# Reshaping a nanobody against a DUF4404 domain

The target, a DUF4404 domain-containing protein from a Chthoniobacterales bacterium: MRSIRRTEARSPTTMIEDRIEVIESTLVQAQNIPGDRKAELLKLVAELRSEVRKLAETHRDEASSIASFAEVSAHEVSRSQKNTQLAETALHGLHLSVQGLEESHPVIVGIVNRFATALSNMGL

The starting binder, a 116-residue nanobody: EVQLQASGGGLVQAGGSLRLSCAASRSISSFLLVGWYRQAPGKQRELVASIVPNGRTDYPDSVKGRFAISRDNAENTVYLQMNSLKPEDTAVYYCNTFDRSGDEFWGQGTQVTVSS

Modelled complex:
């Protein structure tokens, strides 16, 4: 039974999970990422999933912004015909998405910064 | 909790082959990446093979064409087939994985020694 389940069952946490799954799929399917880079990125995505889920319990808008910018960043950095300006803009937005959380949520800030750095190192 | 058991190491002549196994205590279908790493004395641990859920594999140039990773979901086991072995491949080999929750698991190492 899928009634209006998509619309009615889409909580903010479910939408965030959907974005994380898109990031995972994007990185898994990317053909231009060496295995050691892919392992690093996918491990960071797993850590990000855990921390974004926790953040969403008290800071839903911030968690949503982090997930959204992470998704766009992964897409723009892993596409075969890169738009460097878009990729750099997305990564900048990802850094901004954790601004203000440094003292209260240092773990997720660290994960986001490492994820952004790992994406940037893929040849921007 | 997941336990990984790496096995299959041993002593082999240069040019020979070995197959390493990494058996998981739970279903491996939930893992985001399974990797085989190796560490020789005095060197940093390096990834030598990886496999992701859609079956894509990757290898560094040092082993590409000689090593092959595969998975058997029914046996919850990941394999590393190592062919055309060289003395430089001598190392302790470890399997590693992590799930979507970020929990990371390492197998105990298995020694591979390639004699000239």
């Amino acid at each position: 039974m899928r009634s209006i389940r998509r619309t009615e069952a889409r909580s903010p946490t479910t939408m965030i999970e959907d974005r994380i799954e898109v990031i995972e799929s994007t990185l898994v399917q990317a053909q231009n990422i060496p295995g050691d880079r892919k392992a690093e990125l996918l491990k960071l995505v797993a850590e990000l999933r855990s921390e974004v889920r926790k953040l969403a319990e008290t800071h839903r808008d911030e968690a949503s912004s982090i997930a959204s910018f992470a998704e766009v960043s992964a897409h723009e950095v892993s596409r075969s015909q890169k738009n460097t300006q878009l990729a750099e803009t997305a990564l900048h937005g990802l850094h901004l998405s954790v601004q203000g959380l440094e003292e209260s949520h240092p773990v997720i800030v660290g994960i986001v910064n490492r994820f952004a750095t790992a994406l940037s190192n893929m040849g921007l | 909790e997941v336990q990984l058991q790496a096995s299959g190491g041993g002593l082999v002549q240069a040019g020979g082959s070995l197959r390493l196994s990494c058996a998981a205590s739970r279903s491996i279908s939930s893992f985001l990446l399974v990797g085989w790493y190796r560490q020789a004395p005095g060197k940093q641990r390096e990834l030598v093979a990886s496999i992701v859920p859609n079956g894509r594999t990757d290898y560094p140039d040092s082993v590409k064409g000689r090593f092959a990773i595969s998975r058997d979901n029914a046996e919850n086991t990941v394999y590393l087939q190592m062919n055309s072995l060289k003395p430089e491949d001598t190392a302790v080999y470890y399997c590693n994985t992590f799930d979507r929750s970020g929990d990371e698991f390492w197998g105990q190492g298995t020694q591979v020694t390639v004699s000239s």

The site is helical. Along it the target presents nonpolar residues (Val28, Gly35, Ala39, Leu42, Ala46) among charged ones (Glu24, Asp36, Lys38, Lys43, Glu47, Arg49, Arg53). The nanobody meets it with all three CDR loops and framework Leu47.

Numbering is sequential along each chain rather than by an antibody scheme. Every replacement is in the binder and is judged against the reference, the best design so far. All structures and binding changes here are computational predictions, unconfirmed by measurement.

## Round 1

Tryptophan goes in place of Phe98, a CDR3 residue resting on the target's Leu42 and Lys43. In this variant, predicted binding is far weaker than in the reference. No reliable pose emerges, so we can only infer that the larger ring fits poorly.

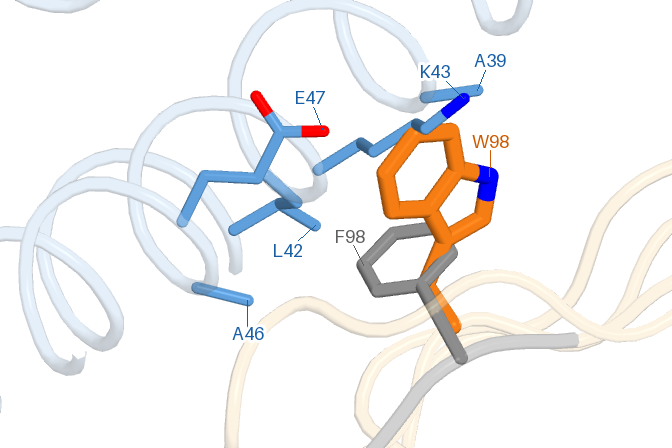
Tryptophan at 98, overlaid on the reference pose near target Leu42 and Lys43, with the old side chain gray, the new orange and target residues blue. These views use one predicted model apiece and draw its polar contacts as dashes; some don't hold up in repeat predictions, and the text doesn't count them.

## Round 2

We have alanine in place of Leu32, asparagine in place of Leu33 and leucine in place of Gly102. The CDR1 leucines touch the target, Leu32 at Glu24 and Leu33 at Lys38, Ala39 and Leu42, while Gly102 in CDR3 grazes its Ala46 and Glu47. The computed call is much worse, with no dependable pose. Lost nonpolar surface and added bulk are both plausible causes.

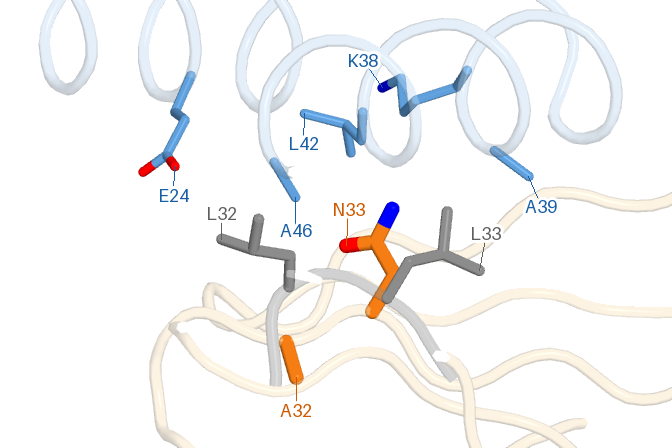
Alanine at 32 and asparagine at 33, overlaid on the reference pose near target Glu24, Lys38, Ala39 and Leu42.

## Round 3

Glutamate in place of Phe98 puts a charge where the ring meets the target's Leu42 and Lys43. Predicted affinity falls sharply, and the placement is uncertain. Any attraction to the lysine apparently cannot make up for the ring.

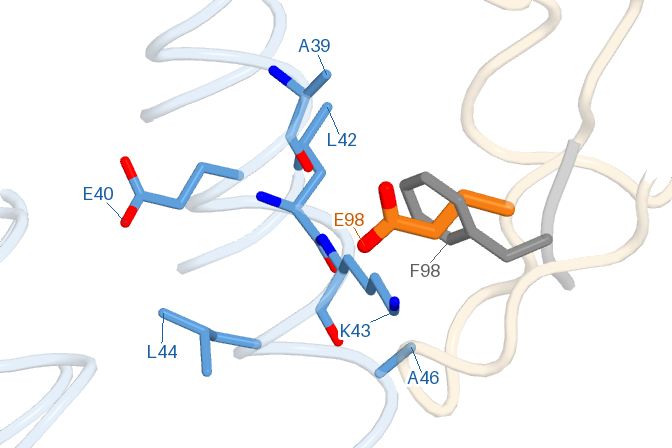
Glutamate at 98, overlaid on the reference pose near target Leu42 and Lys43.

## Round 4

Threonine in place of Phe98 offers the target's Leu42 and Lys43 a small, branched side chain. If it is introduced, binding is expected to weaken. The pose is again unreliable; threonine is probably too short to cover the same surface.

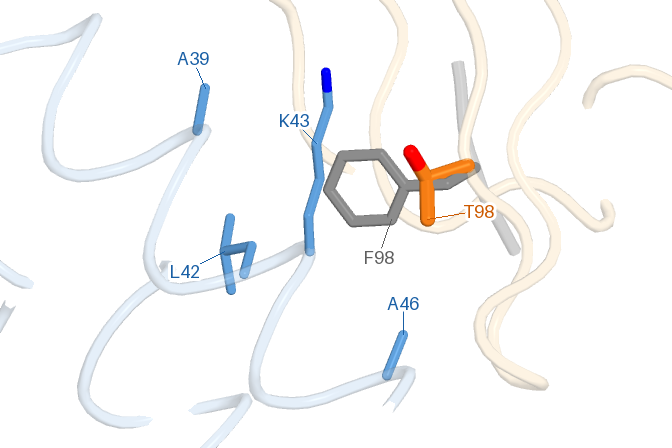
Threonine at 98 with target Ala39, Leu42, Lys43 and Ala46.

## Round 5

This round puts isoleucine in place of Leu32, arginine in place of Asn54 in CDR2 and lysine in place of Glu104 in CDR3. The old residues touch the target's Glu24, Val28 and Lys43 respectively, the last through a salt bridge. The modelled association is far weaker than the reference's, with no trustworthy pose. Charge reversal beside the target's Lys43 is a suspect, but is not isolated.

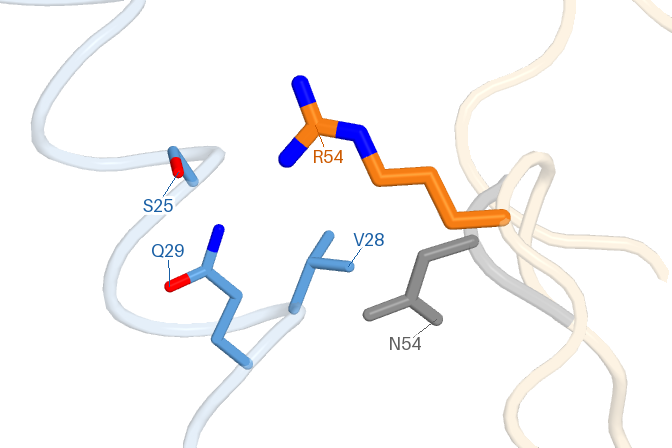
Arginine at 54, overlaid on the reference pose near target Ser25, Val28 and Gln29.

## Round 6

Phenylalanine goes in place of Gly102, which only brushes the target's Ala46 and Glu47. The prediction is much worse, and the binder finds no settled position. The loop may need glycine's small size or its backbone freedom.

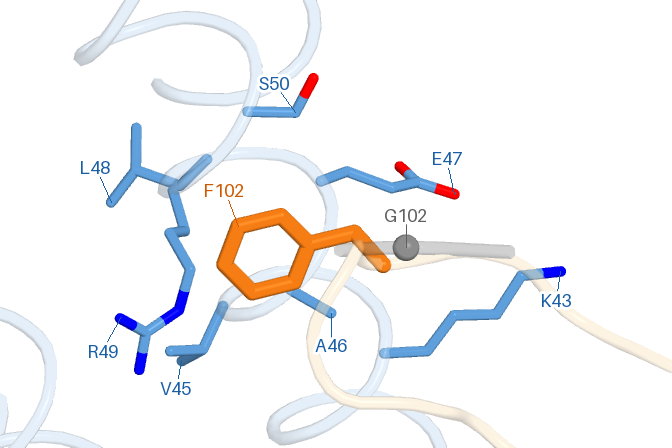
Phenylalanine at 102, overlaid on the reference pose near target Ala46, Glu47 and Ser50.

## Round 7

Serine goes in place of Asp58, a CDR2 residue that lies against the target's Pro34 and Gly35 and hydrogen-bonds to the Gly35 backbone. Computed affinity drops steeply, without a reliable pose. Serine, shorter and uncharged, presumably cannot anchor this end of the site.

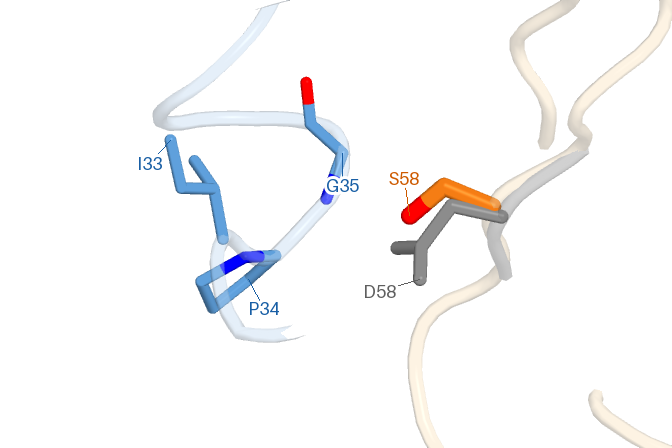
Serine at 58, overlaid on the reference pose near target Ile33, Pro34 and Gly35.

## Round 8

Tyrosine in place of Phe98 adds one hydroxyl to the ring lying on the target's Leu42 and Lys43. With it, binding is expected to weaken greatly, and no convincing pose appears. Taken together, the four replacements suggest that this position needs both phenylalanine's size and its nonpolar character.

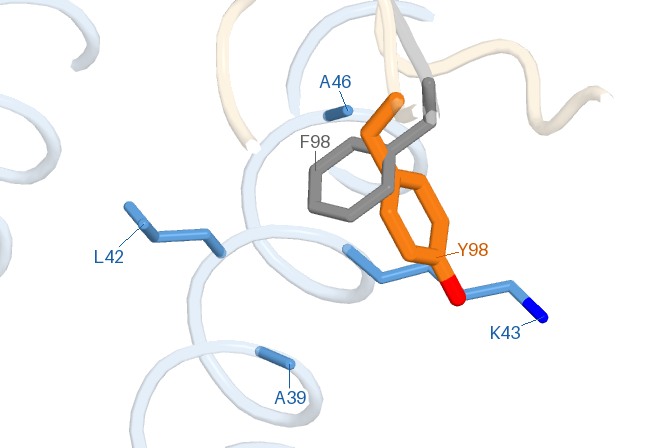
Tyrosine at 98, overlaid on the reference pose near target Leu42, Lys43 and Ala46.

## Round 9

Aspartate goes in place of Ser101, a CDR3 residue in slight contact with the target's Ala46. Predicted binding is stronger, and this variant becomes the reference. Asp101 forms a salt bridge with the target's Arg53, the likely source of the gain. Elsewhere, the binder's Arg56 now sits near the like charge of the target's Lys38.

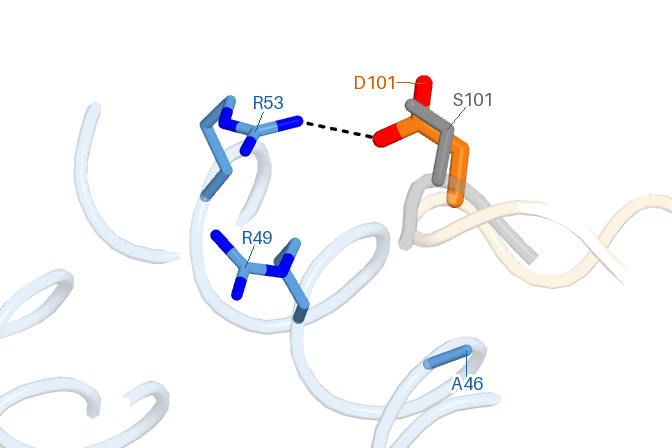
Aspartate at 101 with target Ala46, Arg49 and Arg53.

## Round 10

Asparagine goes in place of Ser50, in CDR2, which just reaches the target's Gly35. The computed verdict is far worse. Asn50 hydrogen-bonds to the Gly35 backbone, while the binder's Asp58 loses that bond and pairs with the target's Lys38. This exchange does not explain so large a loss.

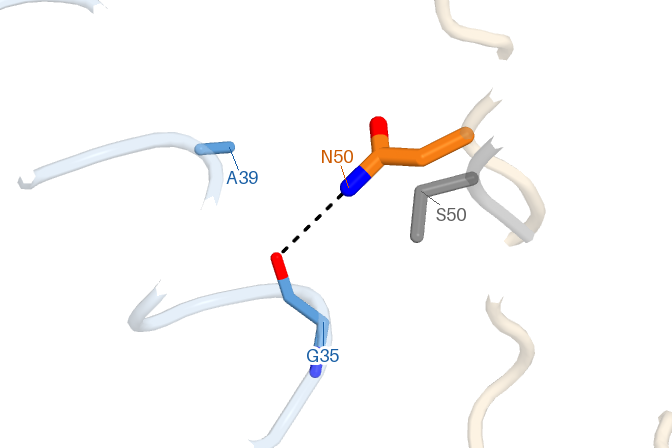
Asparagine at 50 with target Gly35 and Ala39.

## Round 11

Here we have alanine in place of Pro53, aspartate in place of Asn54 and isoleucine in place of Gly102. The two CDR2 residues lie on the target's Val28; the glycine skims its Lys43, Ala46 and Glu47. Predicted affinity worsens greatly, and the pose is unresolved. Bulk at 102 would fit round 6, though any of the three could contribute.

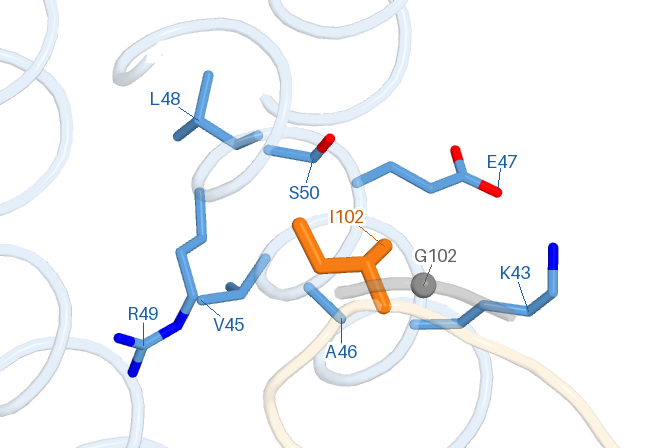
Isoleucine at 102, overlaid on the reference pose near target Lys43, Ala46 and Glu47.

## Round 12

Isoleucine goes in place of Val34, tyrosine in place of Val52 and asparagine in place of Arg56. Val34, in CDR1, has no steady contact; in CDR2, Val52 touches the target's Val28 and Arg56 lies near its Lys38. Together they are expected to improve binding, and all three enter the reference.

Tyr52 spans the target's Val28, Lys38 and Leu42, Asn56 grazes Val28, and Ile34 still makes no steady contact. The binder's Asp58 trades its backbone hydrogen bond for a salt bridge to Lys38, while its Leu33 leaves the target's Leu42 and its Asn54 leaves Val28. Broader packing and relief of charge repulsion probably help, but the credit cannot be divided.

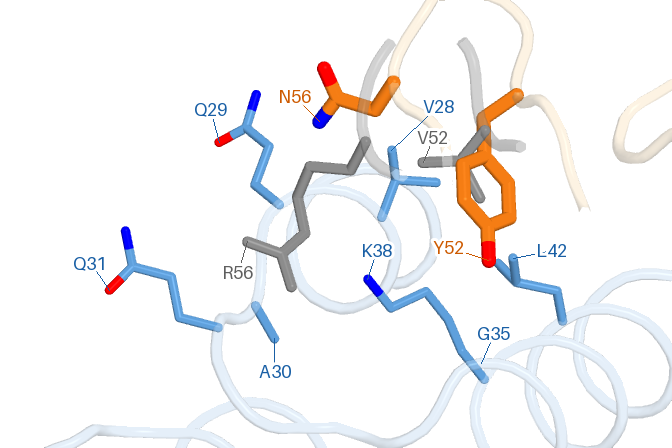
Tyrosine at 52 and asparagine at 56 with target Val28, Lys38 and Leu42.

## Round 13

Arginine goes in place of Gly102, which lightly touches the target's Ala46 and Glu47. The variant is predicted to bind more weakly than the reference. Arg102 lies along the target's Ala46, Glu47 and Ser50 and pairs with Glu51, but also approaches the like charge of Lys54. As before, a side chain here may cost the loop more than its contacts repay.

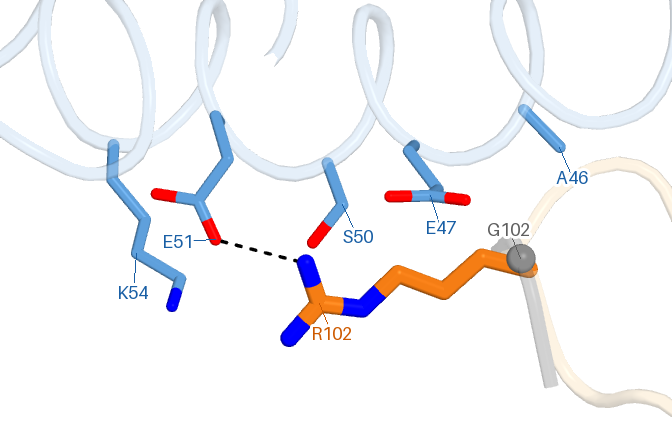
Arginine at 102 with target Ala46, Glu47, Ser50, Glu51 and Lys54.

## Round 14

Asparagine goes in place of Pro53, which by now has no steady target contact. The computed call is better, and Asn53 is carried forward. It only brushes the target's Val28, but the binder's Leu32 now settles against that valine, while its Glu104 loses the salt bridge to the target's Lys43. Removing proline may let the loops seat differently; the contacts alone leave the reason unclear.

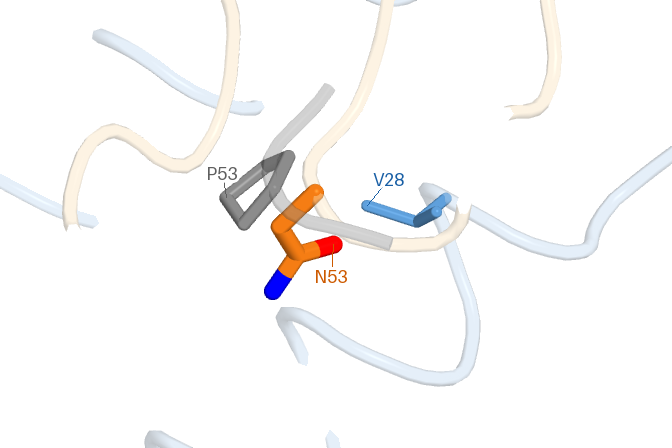
Asparagine at 53 with target Val28.

## Round 15

CDR3 receives leucine in place of Asp99, lysine in place of Arg100 and proline in place of Gly102. Asp99 grazes the target's Ala46, Arg100 lies against its Arg49 despite their like charges, and Gly102 skims its Lys43, Ala46 and Glu47. Modelled affinity falls substantially.

Leu99 still only grazes Ala46, Lys100 has no steady contact, and Pro102 rests on Lys43. The binder's Leu32 and Phe98 lose the target's Val28 and Ala46 respectively, suggesting that an altered loop shifts the whole fit.

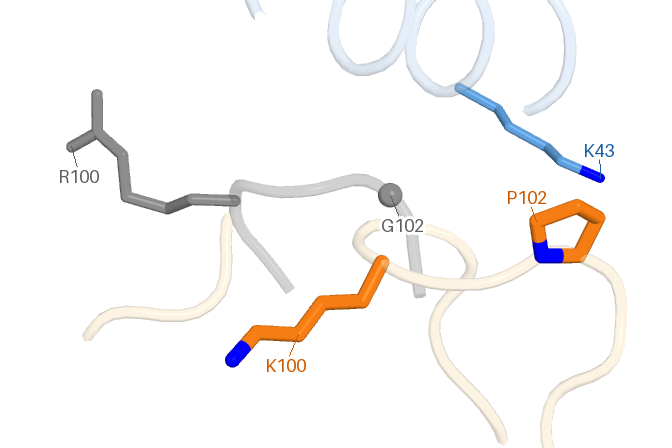
Lysine at 100 and proline at 102 near target Lys43, with the reference binder overlaid on the new pose.

## Round 16

We have asparagine in place of Tyr52, tryptophan in place of Asn56 and isoleucine in place of Arg100. Tyr52 covers the target's Val28, Lys38 and Leu42, Asn56 brushes its Val28, and Arg100 meets its Arg49. With these introduced, binding is expected to weaken severely. No dependable pose results; losing the ring is one plausible cause among three.

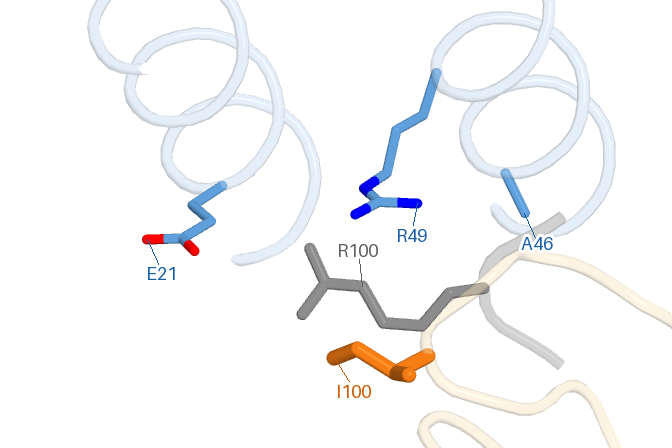
Isoleucine at 100, overlaid on the reference pose near target Glu21, Ala46 and Arg49.

## Round 17

Aspartate goes in place of Tyr52, the ring across the target's Val28, Lys38 and Leu42. Predicted binding is weaker than in the reference. Asp52 keeps Val28 and forms a salt bridge with Lys38, but no longer reaches Leu42.

The binder's Asp58 gives up its own bridge to Lys38 and returns to the target's Pro34 and the Gly35 backbone. Binder Leu33 gains the target's Lys38, while Leu32 and Phe98 lose its Val28 and Ala46. In effect, packing seems to be spent merely to relocate a salt bridge.

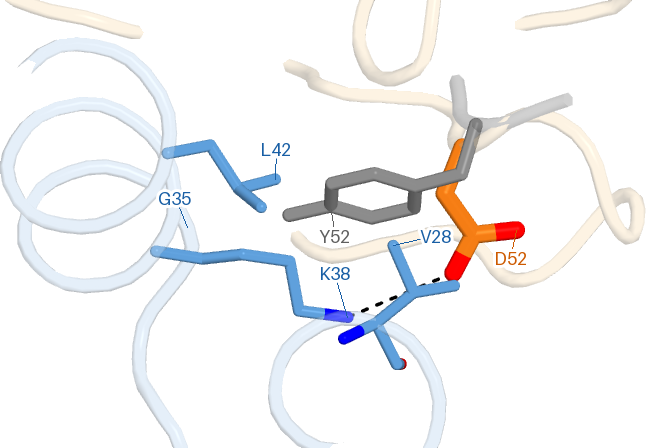
Aspartate at 52 with target Val28, Gly35, Lys38 and Leu42.

## The resulting design

The best design overall is that of round 14: EVQLQASGGGLVQAGGSLRLSCAASRSISSFLLIGWYRQAPGKQRELVASIYNNGNTDYPDSVKGRFAISRDNAENTVYLQMNSLKPEDTAVYYCNTFDRDGDEFWGQGTQVTVSS

It carries Ile34, Tyr52, Asn53, Asn56 and Asp101. It is predicted to bind far better than the start, with a confidently modelled interface.

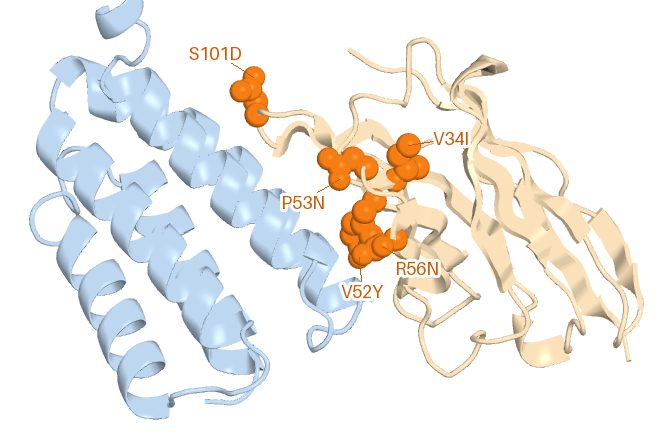
The whole complex, target pale blue and binder pale orange, with side chains that differ from the start as orange spheres.

## What this target wants

The predictions favor a nonpolar center around the target's Leu42. The binder's Phe98 covers it along with Lys43 and Ala46, and none of four alternatives matches it. Tyr52 and Leu32 link Leu42 to the target's Val28. The binder's Leu33 covers target Ala39, and its untested Leu47 rests on Gly35 and Asp36.

At the edges, they favor acidic side chains facing the target's basic ones. The binder's Asp58 pairs with Lys38, and Asp101, first modelled against Arg53, ends up paired with Arg49 and touching Ser50. Binder Arg100 and Glu104 lie against target Arg49 and Lys43, though neither was tested alone.

In the binder, the predictions favor keeping glycine at 102 and serine at 50, and choosing asparagine over proline at 53. They argue against trading the rings at 52 and 98 for polar side chains, and against assuming that a new salt bridge or hydrogen bond is a net gain.